The target is estradiol 17-beta-dehydrogenase 8 from Diplodia seriata, possibly just one domain of the protein.

Target sequence: MDVNLKGTYLVTRATIPHMASAGGSFVNVSSICGLHPVANQAIYCATKYGIIGFSKSMALELGPKGIRCNVVAPGYIDTPTNAGVVKGPEYVKRMEAGNSLGRLGTADEVADVVAFLMSGEARYMNGSVVEIDGGLKA

Its site is a largely hydrophobic strand, Gly24 to Ser30, with neighbouring helices and loops. The starting design, a 68-residue minibinder, pairs its first strand with that strand and lays a helix alongside.

Starting sequence: MSPKKIYVLNFDFTDEDGDNSSLHMVAVIDDDGNILELVVEDDDDDVEELREAAFSILSGVIRRLRRR

Folding the sequences together gives this model.
Amino acid sequence: MDVNLKGTYLVTRATIPHMASAGGSFVNVSSICGLHPVANQAIYCATKYGIIGFSKSMALELGPKGIRCNVVAPGYIDTPTNAGVVKGPEYVKRMEAGNSLGRLGTADEVADVVAFLMSGEARYMNGSVVEIDGGLKA
Amino acid sequence: MSPKKIYVLNFDFTDEDGDNSSLHMVAVIDDDGNILELVVEDDDDDVEELREAAFSILSGVIRRLRRR
Repeated sequence: MDVNLKGTYLVTRATIPHMASAGGSFVNVSSICGLHPVANQAIYCATKYGIIGFSKSMALELGPKGIRCNVVAPGYIDTPTNAGVVKGPEYVKRMEAGNSLGRLGTADEVADVVAFLMSGEARYMNGSVVEIDGGLKA
Repeated sequence: MSPKKIYVLNFDFTDEDGDNSSLHMVAVIDDDGNILELVVEDDDDDVEELREAAFSILSGVIRRLRRR
């Protein structure tokens, strides 16, 4: 079974020459499932574990060129179409109870962290995995 | 030399049916925060909760990069 890392690899390879002269950074999106595996999600977990390993390797290889590569690992994120409608309010309550903040995260909350990681304020962060999961309970 | 930077956001996964989904952003931004180039590539128009979250995150990142 193939685990999809191909898009991330191809985009990375295509952009490195331009970044080496211009500057910049990568942020790759994993998941809490890339750190804490979940039953019945083996392929998804494998993909997200692979993203972390790939990103840490790239941070080591690209650091000498001044290029940073970091990872965000979001937990459960609220979407406008799915959580309450498709799976119902009981599923949503269970997901909310699964973290210590007691709620789903938002796309904007993840975007805040991604933008920070891309910025010069994170200039010493390279190869980091940043969990954005509301305090996921094991 | 170059007053611009290149930012990349990658989102890939494989679901339990073995289907691949990808979303990628490459943004070229100058020192003033102007987006000089923006490429967003996606691998299929399948709308699922993970993909919808990915688009929302991407949109948020683009808005924030314009201010940096």

All structures and effects on binding here are computed, presumably reasonable guesses from a structure prediction model rather than measurements.

## Mutant 1: Ser21

Q: What happens when binder loop residue Ser21 changes to Leu?

A: The modelled interface is about the same, so the start remains the running best. Ser21 has a backbone hydrogen bond to target Asn4, which leucine only grazes. Nearby hydrogen bonds also disappear, suggesting that they contribute little.

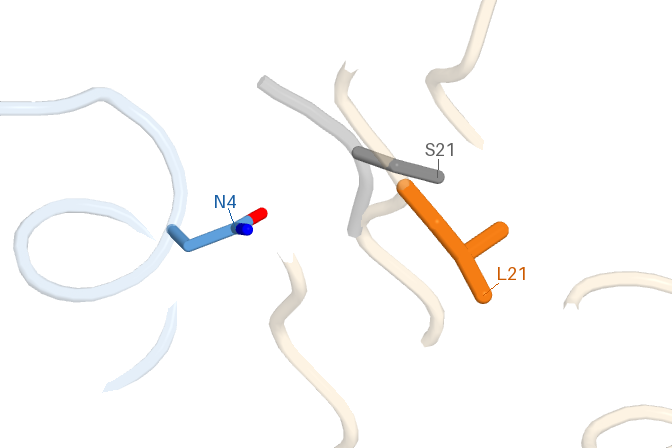
Ser21 to Leu beside target Asn4, with the old side chain gray, the new one orange and target residues blue. The close-ups each come from a single predicted structure, whose polar contacts are dashed; a bond that most other predictions lack is treated as absent in the text.

## Mutant 2: Tyr7 and Leu50

Q: What about Tyr7 to Glu in the binder's first strand, with Leu50 to Ile in its helix?

A: The modelled interface deteriorates sharply, and both are dropped. Tyr7 lies against target Met118 and Leu50 against target Tyr44, but the mutant cannot be placed reliably. A charge beside methionine may be costly, though either mutation could be responsible.

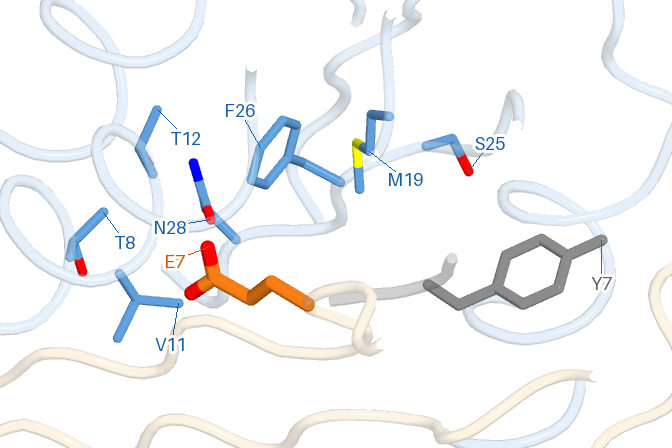
Tyr7 to Glu, overlaid on the earlier pose, with target residues including Met19, Ser25 and Phe26.

## Mutant 3: Asp12

Q: How does Asp12 to Tyr, in the first strand, fare?

A: It improves the modelled interface and becomes the running best. Aspartate hydrogen-bonds to the target's Gly7 and Thr8. Tyrosine still bonds to Thr8, adds a bond to target Asn28 and packs against target Ile51. Its ring probably covers nonpolar surface better than a small charged group can.

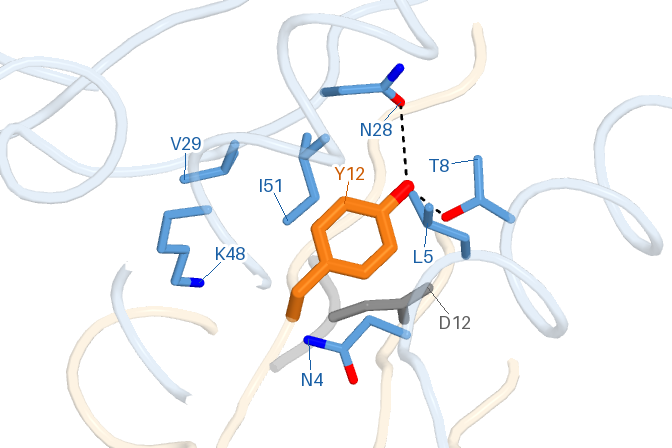
Asp12 to Tyr among target residues including Thr8, Asn28 and Ile51.

## Mutant 4: Val61

Q: What does Val61 to Ala do in the binder's helix?

A: The result is a far poorer modelled interface, and valine stays. It packs against target Ala111 and Val114, whereas alanine touches Val114 and Ala115. A lone methyl group probably underfills the space between the helices.

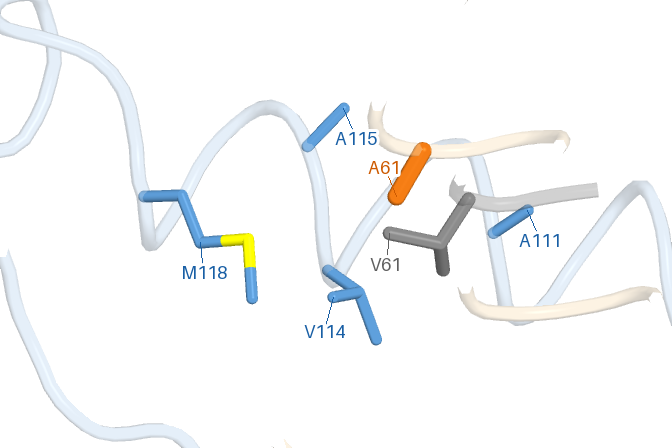
Val61 to Ala facing target Ala111, Val114, Ala115 and Met118.

## Mutant 5: Ile57 and Leu65

Q: How do the helix mutations Ile57 to Thr and Leu65 to Ala fare together?

A: The modelled interface deteriorates severely, so neither is kept. Ile57 rests on target Ala107 and Val110, while Leu65 only brushes target Met118. The mutant has no dependable pose, plausibly because both mutations remove hydrophobic bulk from one helix face.

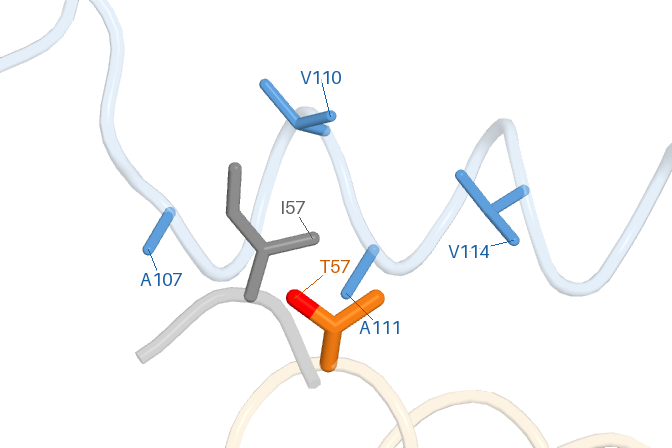
Ile57 to Thr near target Ala107, Val110, Ala111 and Val114.

## Mutant 6: Tyr7 and Glu49

Q: What follows from Tyr7 to Phe in the strand, with Glu49 to Asp in the helix?

A: The modelled interface improves, and both enter the running best. The binder shifts, and Phe7 keeps tyrosine's contact with target Met118 while adding target Gly24 and Ser25. Glu49 packs on target Thr81, which the shorter Asp49 hardly reaches. Losing the hydroxyl may let the ring settle closer, but the credit cannot be divided.

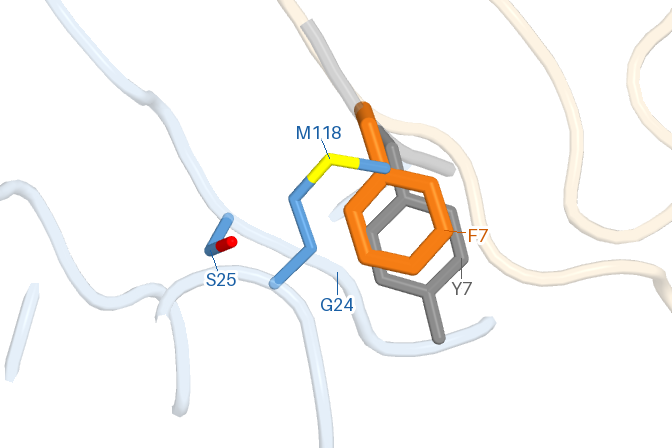
Tyr7 to Phe beside target Gly24, Ser25 and Met118.

## Mutant 7: Val61

Q: With Phe7 and Asp49 in place, what does Val61 to Ala do?

A: Again the modelled interface deteriorates greatly, and valine is retained. Alanine gives up target Ala111 and Met118, touching Val114 and Ala115 as the binder moves. The same result in two backgrounds supports a need for bulk here.

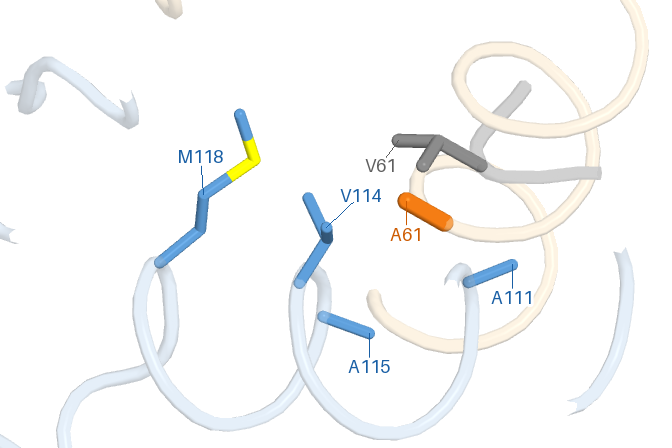
Val61 to Ala with target Ala111, Val114, Ala115 and Met118.

## Mutant 8: Asn20 and Ala53

Q: What comes of Asn20 to Leu in a loop, plus Ala53 to Asp in the helix?

A: The pair makes the modelled interface much worse and is discarded. Neither Asn20 nor Leu20 engages the target appreciably. Asp53 hydrogen-bonds to target Thr79 and Thr81, where alanine barely makes contact. However, the pose changes and binder Tyr12 loses its backbone pairing with target Val29, so the new bonds may come at the strand's expense.

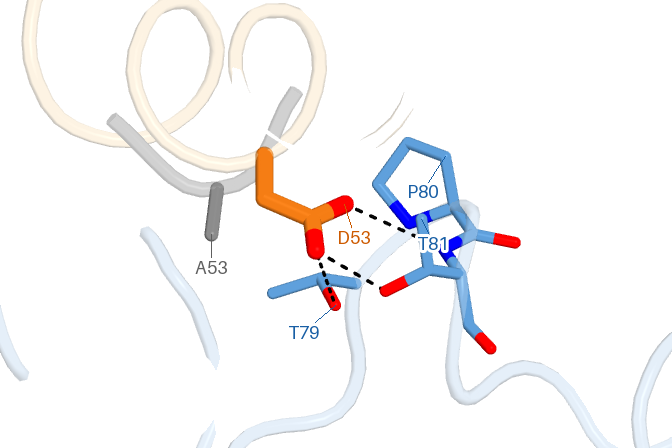
Ala53 to Asp beside target Thr79, Pro80 and Thr81.

## Mutant 9: Thr14

Q: How does Thr14 to Ile, at the end of the first strand, turn out?

A: The modelled interface improves, making this the running best. Threonine packs on target Tyr44 and hydrogen-bonds to target Lys48. Isoleucine instead makes a backbone hydrogen bond to target Ser31, which binder Phe13 now also touches. Isoleucine suits strands and may help extend the pairing, though its side chain makes no contact that explains the gain.

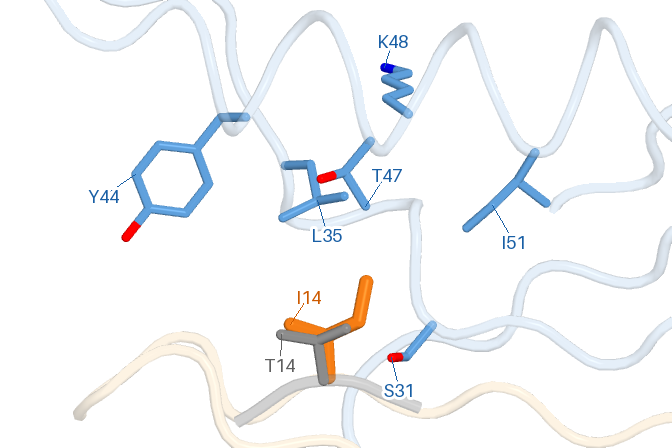
Thr14 to Ile among target residues including Ser31, Tyr44 and Lys48.

## Mutant 10: Phe7 and Asp17

Q: Suppose Phe7 changes to Leu in the strand and Asp17 to Ser in a loop?

A: A large deterioration of the modelled interface follows, and both are rejected. Leu7 keeps target Met118 but loses target Gly24, while Ser17 lacks aspartate's hydrogen bond to target Tyr91. The binder shifts, and either the missing flat ring or the shorter polar side chain could be the cause.

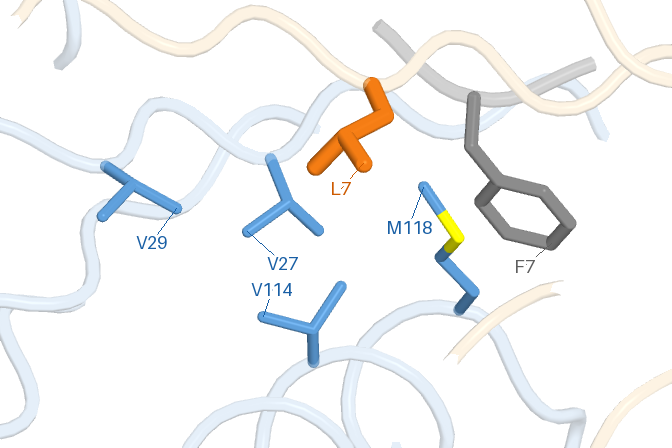
Phe7 to Leu, with the old binder overlaid on the new pose, near target Val27, Val29, Val114 and Met118.

## Mutant 11: Val8 and Phe13

Q: What if the first strand takes both Val8 to Thr and Phe13 to Tyr?

A: The modelled interface deteriorates badly, leaving the running best unchanged. Thr8 keeps valine's backbone bonds and its contact with target Phe26, but loses target Thr15 and Met19. Phe13 lies along target Val29 to Ser31, whereas Tyr13 finds no lasting contact in the altered pose. Each adds a hydroxyl where nonpolar packing may be needed.

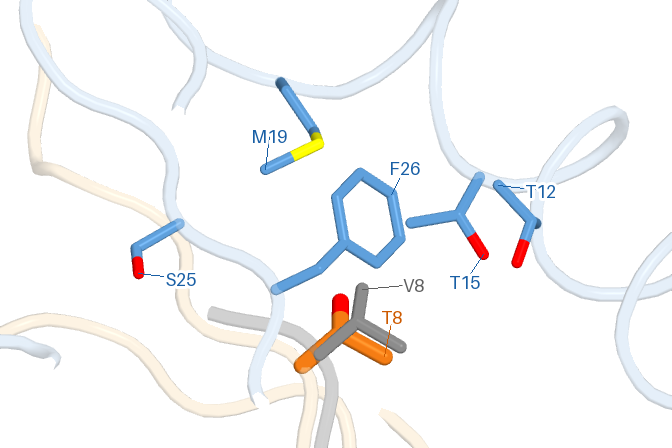
Val8 to Thr among target residues including Thr15, Met19 and Phe26.

## Mutant 12: Leu9 and Ile14

Q: In the same strand, what is the effect of Leu9 to His with Ile14 to Tyr?

A: Neither survives, as the modelled interface deteriorates steeply. Leu9 packs on target Val27, while His9 sits on target Val29 in a displaced pose. Tyr14 loses the backbone bond to target Ser31 and merely skims target Asn40 and Gln41. Polar histidine among valines or a bulky ring at the strand's end could each disturb the pairing.

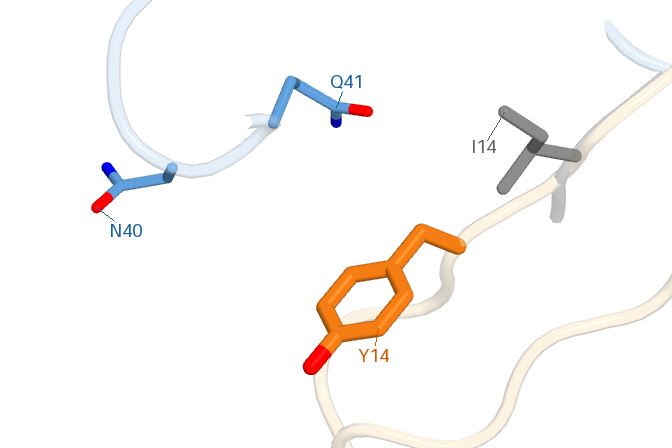
Ile14 to Tyr, with the old binder overlaid on the new pose, near target Asn40 and Gln41.

## Mutant 13: Phe7

Q: What does Phe7 to Trp do on its own?

A: It makes the modelled interface far worse, so phenylalanine stays. Both rings touch target Gly24 and Met118, but with tryptophan the binder moves and its Lys4 loses a backbone hydrogen bond to target His18. The larger ring probably does not fit without displacing the strand.

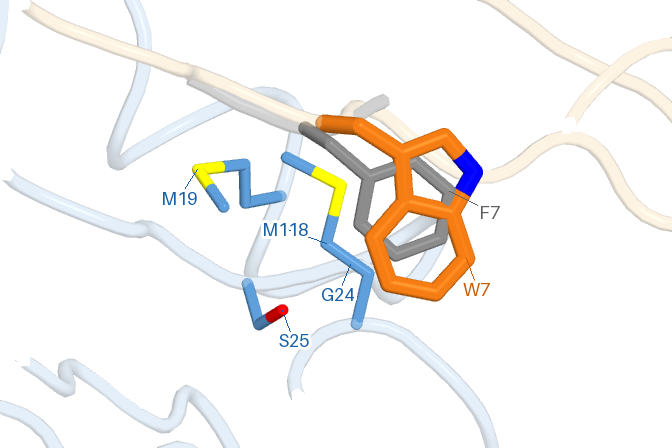
Phe7 to Trp with target Met19, Gly24, Ser25 and Met118.

## Mutant 14: Val8

Q: How does the strand take Val8 to Phe?

A: The modelled interface deteriorates, and the mutation is dropped. Phenylalanine preserves the backbone pairing and reaches target Val11 and Thr12, but gives up target Met19. Binder Val28 and Val39 also lose their hold on that target helix, which suggests crowding.

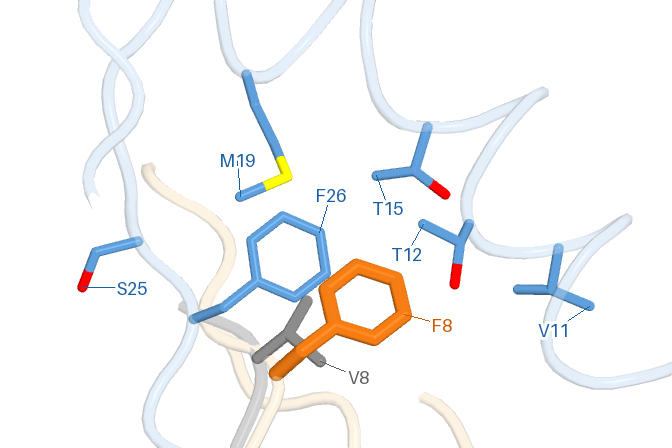
Val8 to Phe among target residues including Val11, Thr12, Thr15 and Met19.

## Mutant 15: Phe13 and Glu16

Q: What about Phe13 to Ala in the strand, with Glu16 to Asp in the following loop?

A: Together they worsen the modelled interface and are set aside. Ala13 touches target Ile32 instead of Val29 to Ser31. Asp16 loses glutamate's packing and hydrogen bond at target Leu35, only brushing target Asn40. Either shortened side chain may fall short of its former partners.

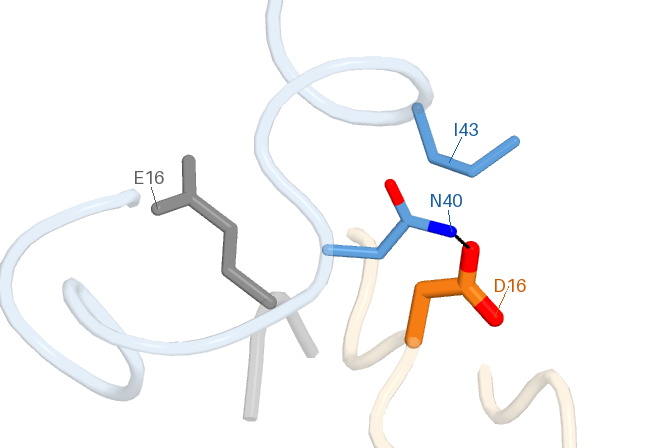
Glu16 to Asp, with the old binder overlaid on the new pose, near target Asn40 and Ile43.

## Mutant 16: Tyr12 and Ser56

Q: Where do Tyr12 to Leu in the strand and Ser56 to Thr in the helix lead?

A: The modelled interface deteriorates, so neither is carried forward. Leu12 retains target Ile51 and Val29 but loses tyrosine's backbone bonds to target Ser30 and Ser31. Thr56 packs on target Ala107, which serine hardly touches. The shortened pairing is a plausible cause, though neither mutation is tested alone.

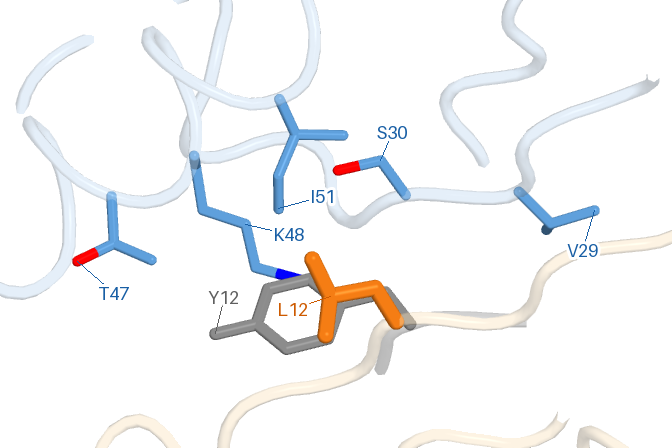
Tyr12 to Leu among target residues including Val29, Ser30 and Ile51.

## Mutant 17: Asp43

Q: What happens with Asp43 to Glu, in a binder loop?

A: The modelled interface is essentially unchanged, and aspartate stays. Neither residue holds a contact with the target, and the charge is the same, so there is probably little to gain or lose.

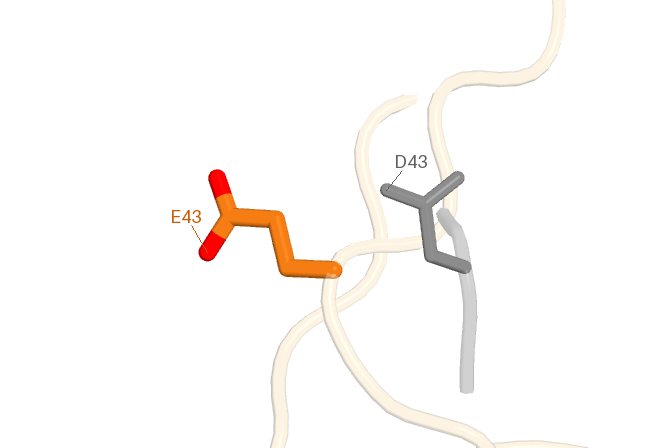
Asp43 to Glu, with the old binder overlaid on the new pose and no target residue close enough to draw.

## Mutant 18: Val39

Q: How does Val39 to Met fare in the binder's third strand?

A: It leaves the modelled interface about level and is not adopted. Valine touches target Thr8, and methionine also reaches target Gly7 and Val11. The extra packing brings no evident benefit, perhaps because a flexible side chain is costly to hold still.

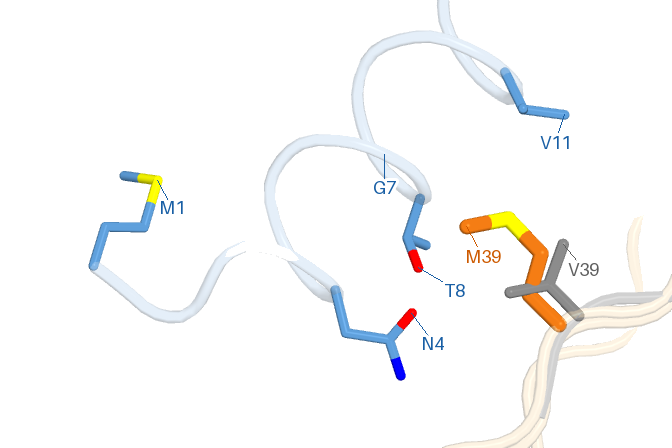
Val39 to Met near target residues including Gly7, Thr8 and Val11.

## What the target wants

The best design overall is mutant 9, carrying Tyr7 to Phe, Asp12 to Tyr, Thr14 to Ile and Glu49 to Asp. Its modelled interface is confidently predicted and much improved over the start.

Final sequence: MSPKKIFVLNFYFIDEDGDNSSLHMVAVIDDDGNILELVVEDDDDDVEDLREAAFSILSGVIRRLRRR

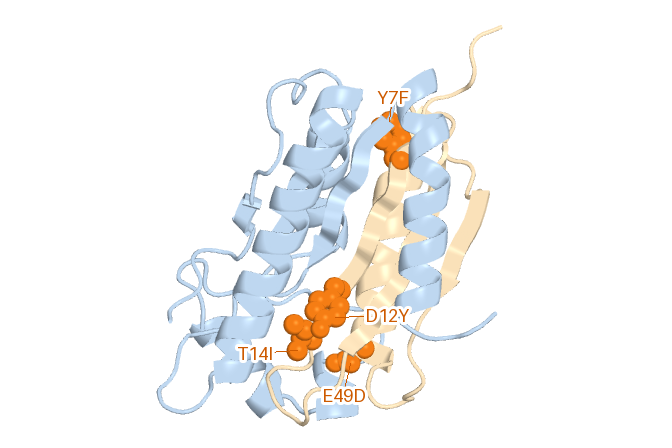
The final complex, with the target pale blue, the binder pale orange and side chains that differ from the start as orange spheres.

The predictions favor continuous backbone pairing of binder residues 6 to 14 with target Gly23 to Ser31. Along that binder strand, they prefer phenylalanine at 7 against target Gly24 and Met118, compact valine at 8 against target Thr15, Met19 and Phe26, tyrosine at 12 by target Ile51, and isoleucine at 14. Nonpolar Leu9 and Phe13 also seem worth keeping, although they change only in double mutants.

On the binder's helix, the predictions favor branched hydrophobic side chains, most clearly Val61 and probably Ile57, against the target helix running from Ala107 to Met118. Binder Arg63 and Arg64 form salt bridges with target Asp108, Arg64 also with Asp112, and binder Asp49 with target Lys87, though none is tested alone.

The predictions argue against oversized rings at binder positions 7 and 8, alanine at 61 and, less certainly, new polar groups on the nonpolar contact faces or extra hydrogen bonds gained at the cost of strand pairing.